User: The target is a LytTR family transcriptional regulator from Bacillota, possibly one domain of it: MVSILRSFDKKLIGNKGGKTHIIDFKDALYFDSVDKTSFIYTMDNVYETALKLYEIEERLSGMGFFRSSKSQIVNIAKISSLCPDFGGRIEVTLQNGEKLIVSRKYAKELKERLNL

The starting minibinder is: QEETFDVNGVEKTRSELREIGAEVAEELDRSGDTSNREIRATIERRMGEDKSPKVLKLIKRRAAKRLAELAAAR

The predicted pose of the binder on its target:
């Protein structure tokens, strides 16, 4: 029980297909919020979560997750490349080939986190 | 006047992109494959090789939301 509870602190709860899924935070590529609903994107799946983005940030603090826009959190460990974009934004490519934009407001902090 | 986006030489409104996202979700729900990979593959089949992250994000976000709505309706 104790070991399971400590492991659970590093897990996320997602819903898909009427089932509750326990998701290792390391498997998340990114999170976004659409119409006040948050989603977890993994290599294979998209899950709905009850957590708001700020709650996800708090839970995963210090674990390599980065708020990349008002509505988006990205897993730094899953970024395969970065490319400057216009207007001070950064385009990140994830390990599954998906591309996300880090908005200007957040791009400075990302560079600092990566010593760029 | 609704914002428009260039998608491989075709102009589309935000409303049209959201409609495409909903259609993608409904197609995947019927087929039973709602994986992250299949969402992207289906968008690419409908839109061609559009590399705009903003366009893809709009379509994919709507698709994810619509899939959640369809699941809740069961």
């Amino acid at each position: 029980m104790v070991s399971i509870l400590r492991s659970f602190d590093k897990k996320l709860i997602g819903n898909k297909g009427g089932k509750t899924h326990i998701i290792d935070f390391k498997d998340a590529l990114y999170f976004d919020s659409v119409d006040k609903t948050s989603f977890i994107y993994t290599m294979d799946n998209v899950y709905e979560t009850a957590l708001k983005l700020y709650e996800i940030e708090e839970r995963l603090s210090g674990m390599g997750f980065f708020r990349s826009s008002k509505s988006q959190i990205v897993n730094i460990a899953k970024i395969s490349s970065l490319c400057p974009d216009f207007g001070g934004r950064i385009e990140v490519t994830l390990q599954n080939g998906e591309k996300l934009i880090v908005s200007r407001k957040y791009a400075k902090e990302l560079k600092e986190r990566l010593n760029l | 006047q609704e914002e428009t986006f260039d998608v491989n030489g075709v102009e589309k409104t935000r409303s049209e992109l959201r409609e495409i996202g909903a259609e993608v979700a409904e197609e995947l729900d019927r087929s039973g494959d709602t994986s992250n990979r299949e969402i992207r593959a289906t968008i690419e089949r409908r839109m061609g090789e559009d590399k705009s992250p903003k366009v893809l994000k709009l379509i994919k976000r709507r698709a994810a939301k619509r899939l959640a709505e369809l699941a809740a309706a069961r």

Where do they meet?

Advisor: Mostly on the target's strands. Binder helix 3 lies across Val34, Phe39, Tyr41, Glu98 and Ile101, while helix 2 meets the target loop from Thr42 to Asn45. All structures and outcomes here are computed predictions, and none is a measurement.

User: Binder Arg61 hydrogen-bonds to the target's Ser33 backbone and touches Val34. What happens with Arg61 to Ile?

Advisor: This candidate is predicted to bind far worse, with no reliable placement. Losing the hydrogen bond may matter in this background.

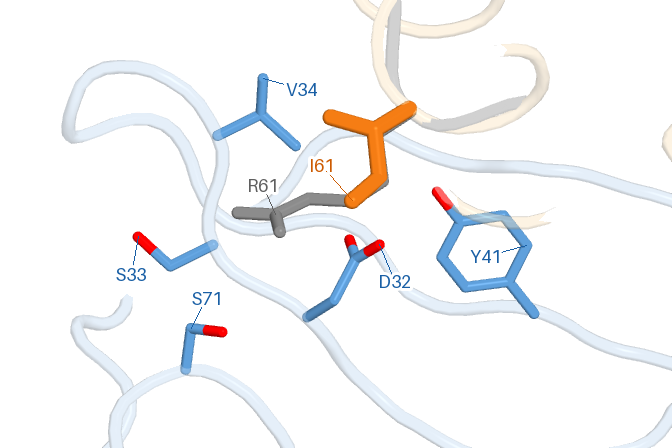
Arg61 to Ile, overlaid on the earlier pose, with the old side chain gray, the new orange, and target residues including Ser33 and Val34 blue. Only one of the repeated predictions is pictured each time, with dashes for its possible hydrogen bonds; the text follows the consensus of the predictions, so the two can differ.

User: Ser52, in a binder loop, has no steady target contact. What about Ser52 to Asp?

Advisor: It is a better predicted binder and becomes the current lead. Aspartate finds no steady partner either, so contacts leave the gain unexplained.

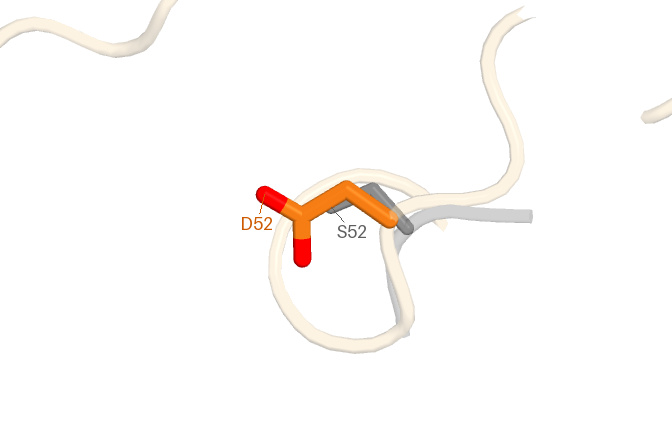
Ser52 to Asp, with no target residue close enough to draw.

User: Binder Asn36 hydrogen-bonds to the target backbone at Thr42 and Asp44, and touches Asn45 and Val46. And Asn36 to Thr?

Advisor: Predicted binding is far worse, and no convincing complex forms. Branched threonine probably cannot reproduce asparagine's bonding geometry.

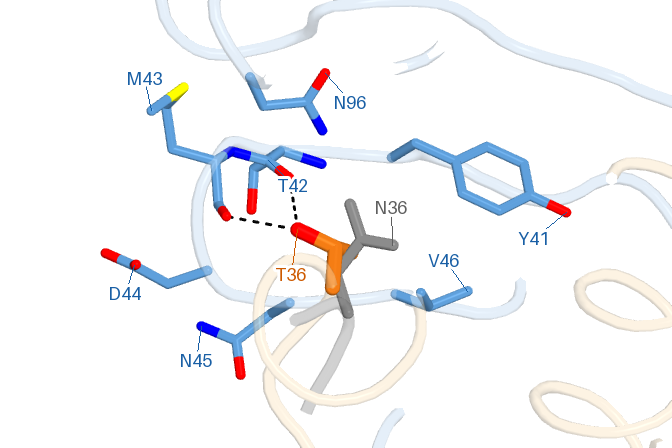
Asn36 to Thr beside target Thr42, Asp44 and Val46.

User: Binder Ala64 rests against target Phe39. How does Ala64 to Trp fare?

Advisor: It is a far poorer predicted binder, without a dependable pose. The indole is probably too large for this close approach.

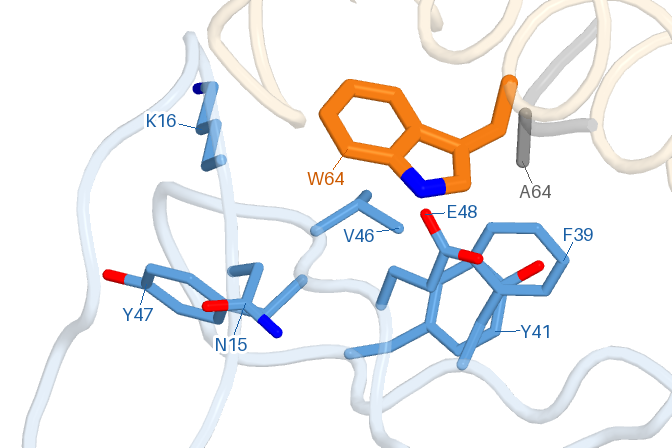
Ala64 to Trp near target Phe39, Tyr41 and Val46.

User: Binder Lys60 touches target Tyr41 and forms a salt bridge with Glu98. What about Lys60 to Arg?

Advisor: It is predicted to bind far worse. Arginine keeps those contacts and hydrogen-bonds to target Tyr30, while binder Pro53 loses target Lys99. The contacts don't explain so large a drop.

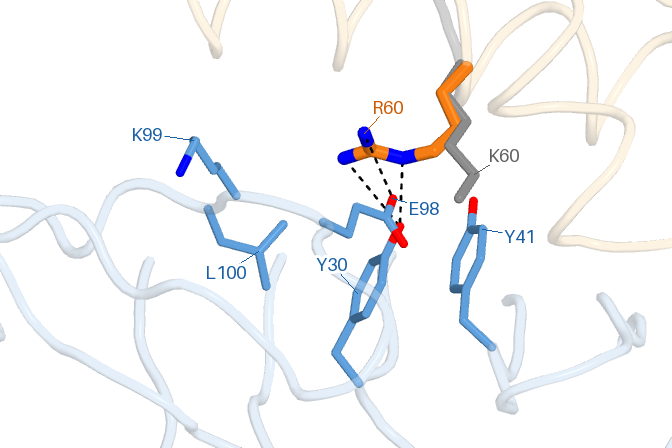
Lys60 to Arg among target Tyr30, Tyr41 and Glu98.

User: Binder Lys54 sits near target Arg89, and Leu56 has no steady partner. Suppose Lys54 to Ser comes with Leu56 to Arg?

Advisor: The pair is predicted to bind better and joins Asp52 in the current lead. Ser54 grazes target Arg89 and Ile101, Arg56 makes no lasting contact, and binder Pro53 and Lys57 gain packing. Relief of charge repulsion is plausible, though neither change is isolated.

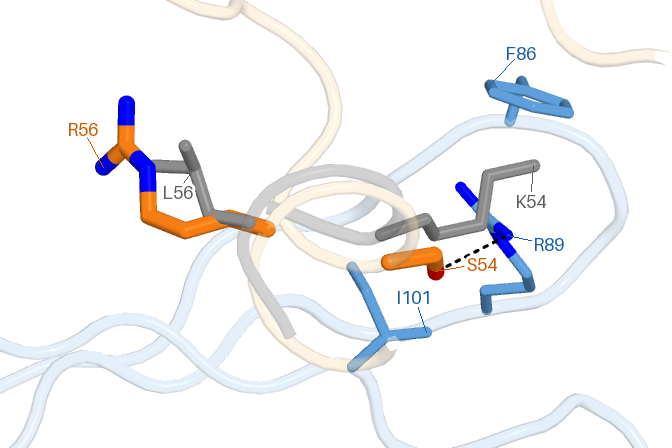
Lys54 to Ser and Leu56 to Arg, with target Arg89 and Ile101.

User: Back at binder Ala64, against target Phe39, what does Ala64 to Leu do?

Advisor: It gives a far poorer predicted binder. Leucine reaches target Phe39, Tyr41 and Val46, but binder Thr34 and Asn36 lose hydrogen bonds to target Lys16 and Thr42. Bulk here may displace neighboring parts of the interface.

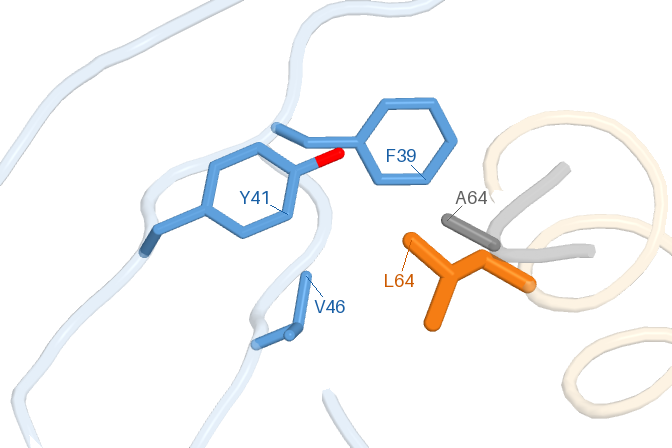
Ala64 to Leu with target Phe39, Tyr41 and Val46.

User: Binder Lys57 now touches target Tyr30 and Leu100 and pairs with Asp32. And Lys57 to Gln?

Advisor: This is a better predicted binder, and the current lead takes it on. Glutamine keeps Leu100 and hydrogen-bonds to target Gln72 and the Ile101 backbone. Its amide, both donor and acceptor, may suit this spot better than a charge.

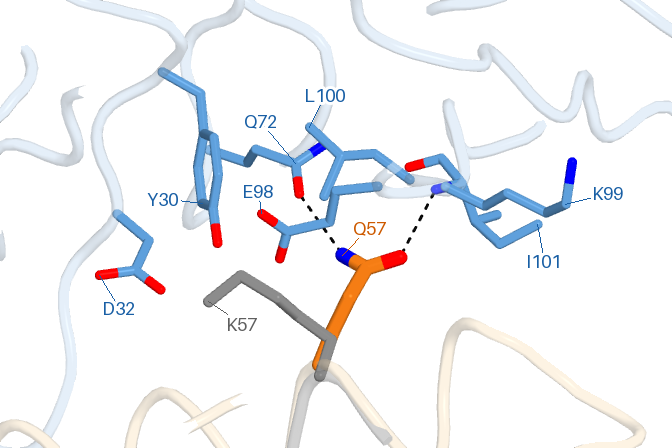
Lys57 to Gln near target Gln72, Leu100 and Ile101.

User: Binder Ser54 grazes target Arg89 and Ile101, while Arg61 now lies against target Asp32 and Val34. What about Ser54 to Leu with Arg61 to Ile?

Advisor: Predicted binding is about the same, so the current lead stays. Leu54 remains peripheral, and Ile61 contacts target Asp32, Ser33, Val34 and Phe39. Either the changed background or Leu54 could explain why isoleucine is now tolerated.

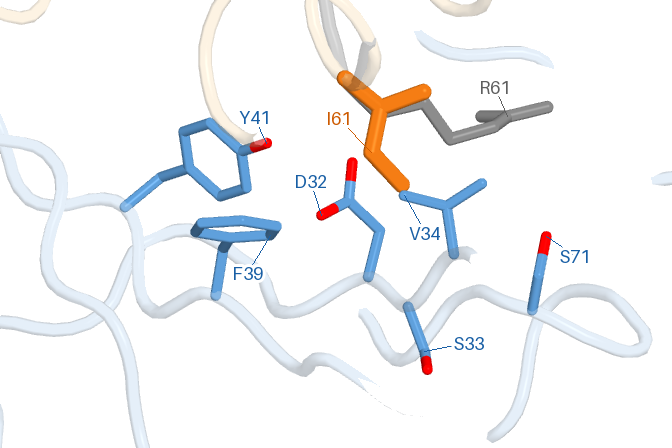
Arg61 to Ile beside target Asp32, Val34 and Phe39.

User: Binder Asn36 still bonds to target Thr42 and Asp44. How about Asn36 to Leu?

Advisor: It is predicted to bind worse. The backbone bond to Asp44 survives, but the Thr42 bond goes, as does one from binder Thr34 to target Lys16. Again, the amide seems to matter.

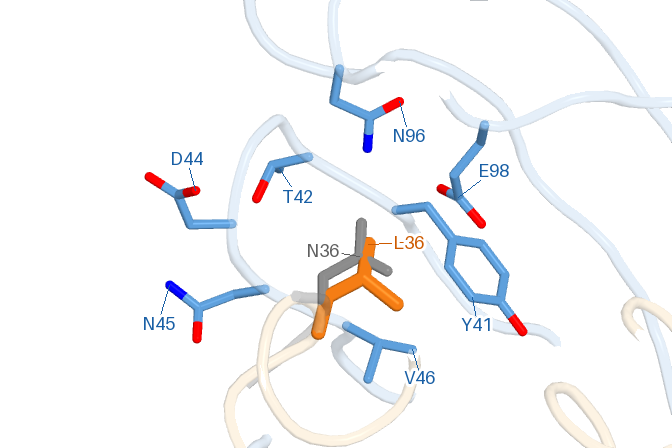
Asn36 to Leu near target Tyr41, Thr42 and Asp44.

User: Binder Arg40 leans on target Glu98. What follows from Arg40 to Thr?

Advisor: Predicted binding holds level, and the change is not kept. Threonine only brushes Glu98, while binder Arg37 gains a possibly compensating salt bridge with target Asp44.

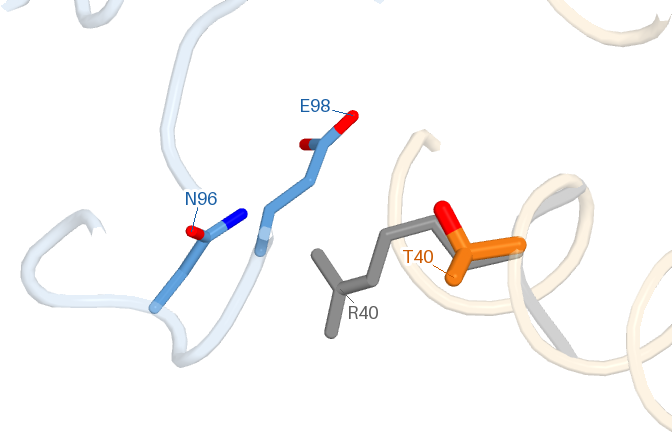
Arg40 to Thr with target Asn96 and Glu98.

User: Binder Pro53 sits against target Glu91, Lys99 and Ile101, and Arg56 skims Lys99. What about Pro53 to Gly plus Arg56 to His?

Advisor: The candidate is a comparable predicted binder, so the current lead stands. Gly53 hardly reaches Ile101 and His56 has no steady partner. New hydrogen bonds elsewhere, including binder Asp52 to target Arg89, may offset the lost packing.

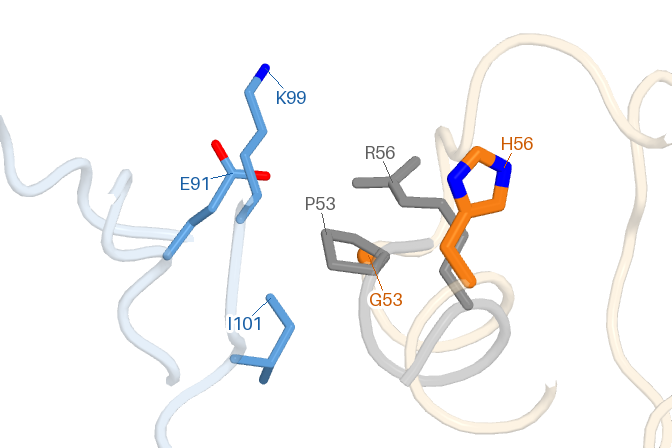
Pro53 to Gly and Arg56 to His, with target Glu91, Lys99 and Ile101.

User: Binder Lys60 engages target Tyr30, Tyr41 and Glu98, and Arg61 touches target Asp32 and Val34. And Lys60 to Trp with Arg61 to Glu?

Advisor: Together they are predicted to bind far worse, with no trustworthy placement. Removing two positive charges beside acidic target residues is a likely cause, but the effects cannot be separated.

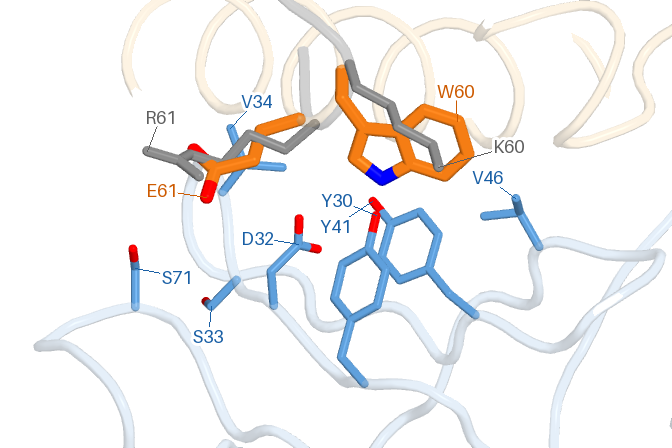
Lys60 to Trp and Arg61 to Glu, overlaid on the earlier pose near target Tyr30, Asp32 and Tyr41.

User: Binder Gln57 bonds to target Gln72 and Ile101 and touches Leu100. What does Gln57 to Leu do?

Advisor: Predicted binding scarcely moves, and glutamine stays. Leucine retains only the Leu100 contact, while binder Ser54 gains a hydrogen bond to target Arg89. Glutamine's bonds therefore appear dispensable.

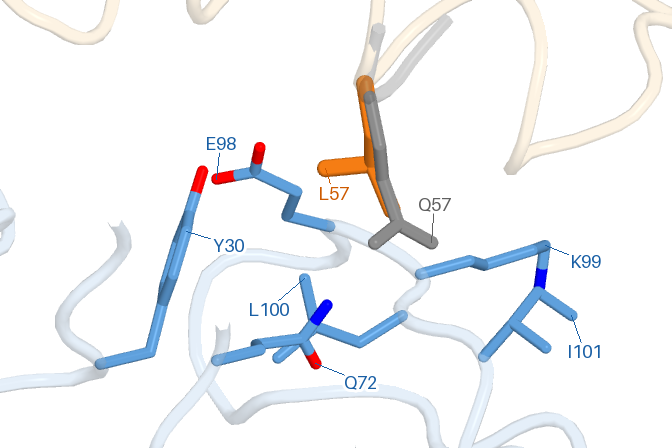
Gln57 to Leu beside target Gln72, Leu100 and Ile101.

User: With binder Pro53 against target Glu91, Lys99 and Ile101, how does Pro53 to Arg fare?

Advisor: It is a poorer predicted binder. Arginine forms a salt bridge with Glu91 and still touches the other two, so the contacts offer no clear reason.

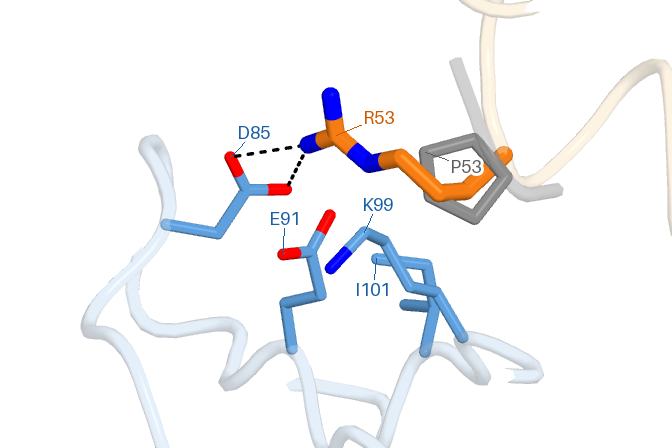
Pro53 to Arg among target Glu91, Lys99 and Ile101.

User: Binder Ser35 brushes target Lys16 and Asp44. Binder Lys65 touches target Val34, Asp35 and Phe39 and hydrogen-bonds to Thr37. What about Ser35 to Asp with Lys65 to Pro?

Advisor: The pair is predicted to bind far worse. The new aspartate makes only glancing contacts, proline keeps just Val34 and Phe39, and binder Thr34 loses its bonds to Lys16. Proline may distort helix 3, though either change could contribute.

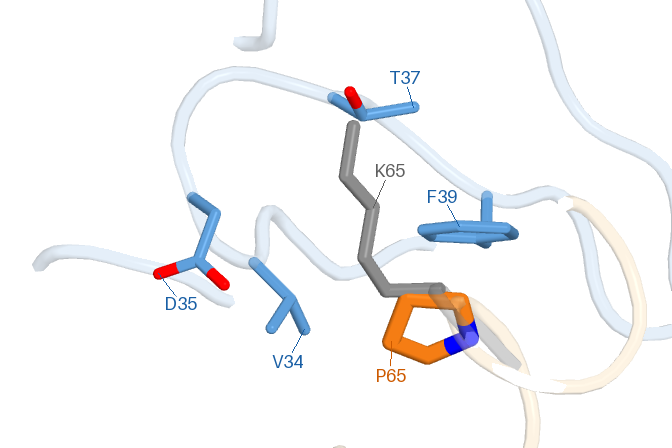
Lys65 to Pro near target Val34, Thr37 and Phe39.

User: Binder Lys60 still meets target Tyr30, Tyr41 and Glu98. What about Lys60 to Gly?

Advisor: That makes a poorer predicted binder. Glycine barely reaches Tyr41, and the missing salt bridge and packing probably account for the decline.

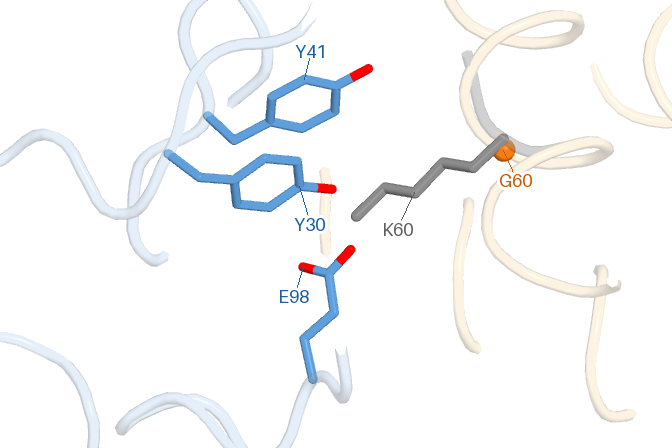
Lys60 to Gly with target Tyr30, Tyr41 and Glu98.

User: And Lys60 to Glu, starting from those same contacts?

Advisor: It is predicted to bind far worse and has no reliable pose. The carboxylate probably repels target Glu98.

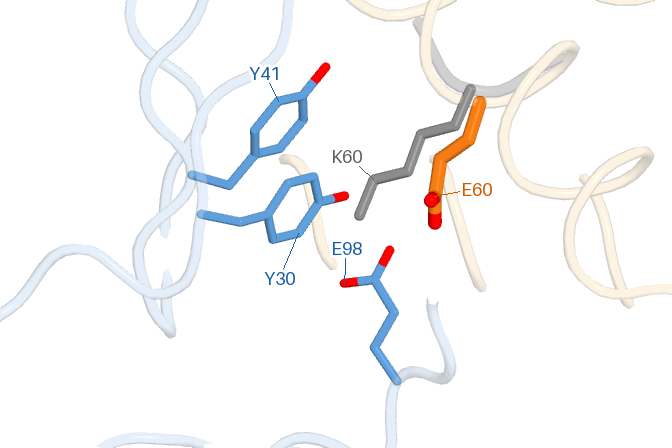
Lys60 to Glu, overlaid on the earlier pose beside target Tyr30, Tyr41 and Glu98.

User: Which candidate ranks highest overall?

Advisor: The one carrying Ser52 to Asp, Lys54 to Ser, Leu56 to Arg and Lys57 to Gln, a far better predicted binder than the start: QEETFDVNGVEKTRSELREIGAEVAEELDRSGDTSNREIRATIERRMGEDKDPSVRQLIKRRAAKRLAELAAAR

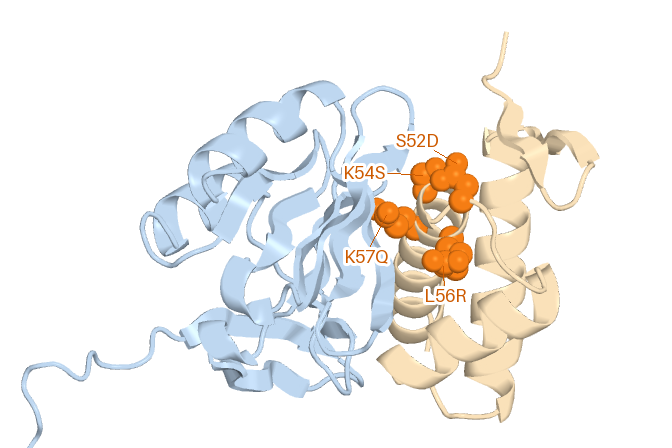
The final complex, with the target pale blue, the binder pale orange and side chains that differ from the start as orange spheres.

User: What does this target want from a binder?

Advisor: The predictions favor three binder residues most clearly: Asn36, whose amide suits the target's Thr42 loop; Lys60, reaching target Tyr30, Tyr41 and Glu98; and small Ala64 against target Phe39. Binder Thr34, Pro53, Lys65 and Ala68 add supporting contacts, and position 57 takes uncharged glutamine or leucine.

Complementary charge also appears useful. In the best design, binder Asp52 pairs with target Arg89, nearby position 54 is neutral, and binder Arg18 and Arg62 pair with target Asp35.

The predictions disfavor bulk at 64, threonine or leucine at 36, arginine at 53, every tried replacement of Lys60, even arginine, and possibly proline at 65. Position 40 tolerates threonine, whereas the cost of isoleucine at 61 depends on the rest of the binder.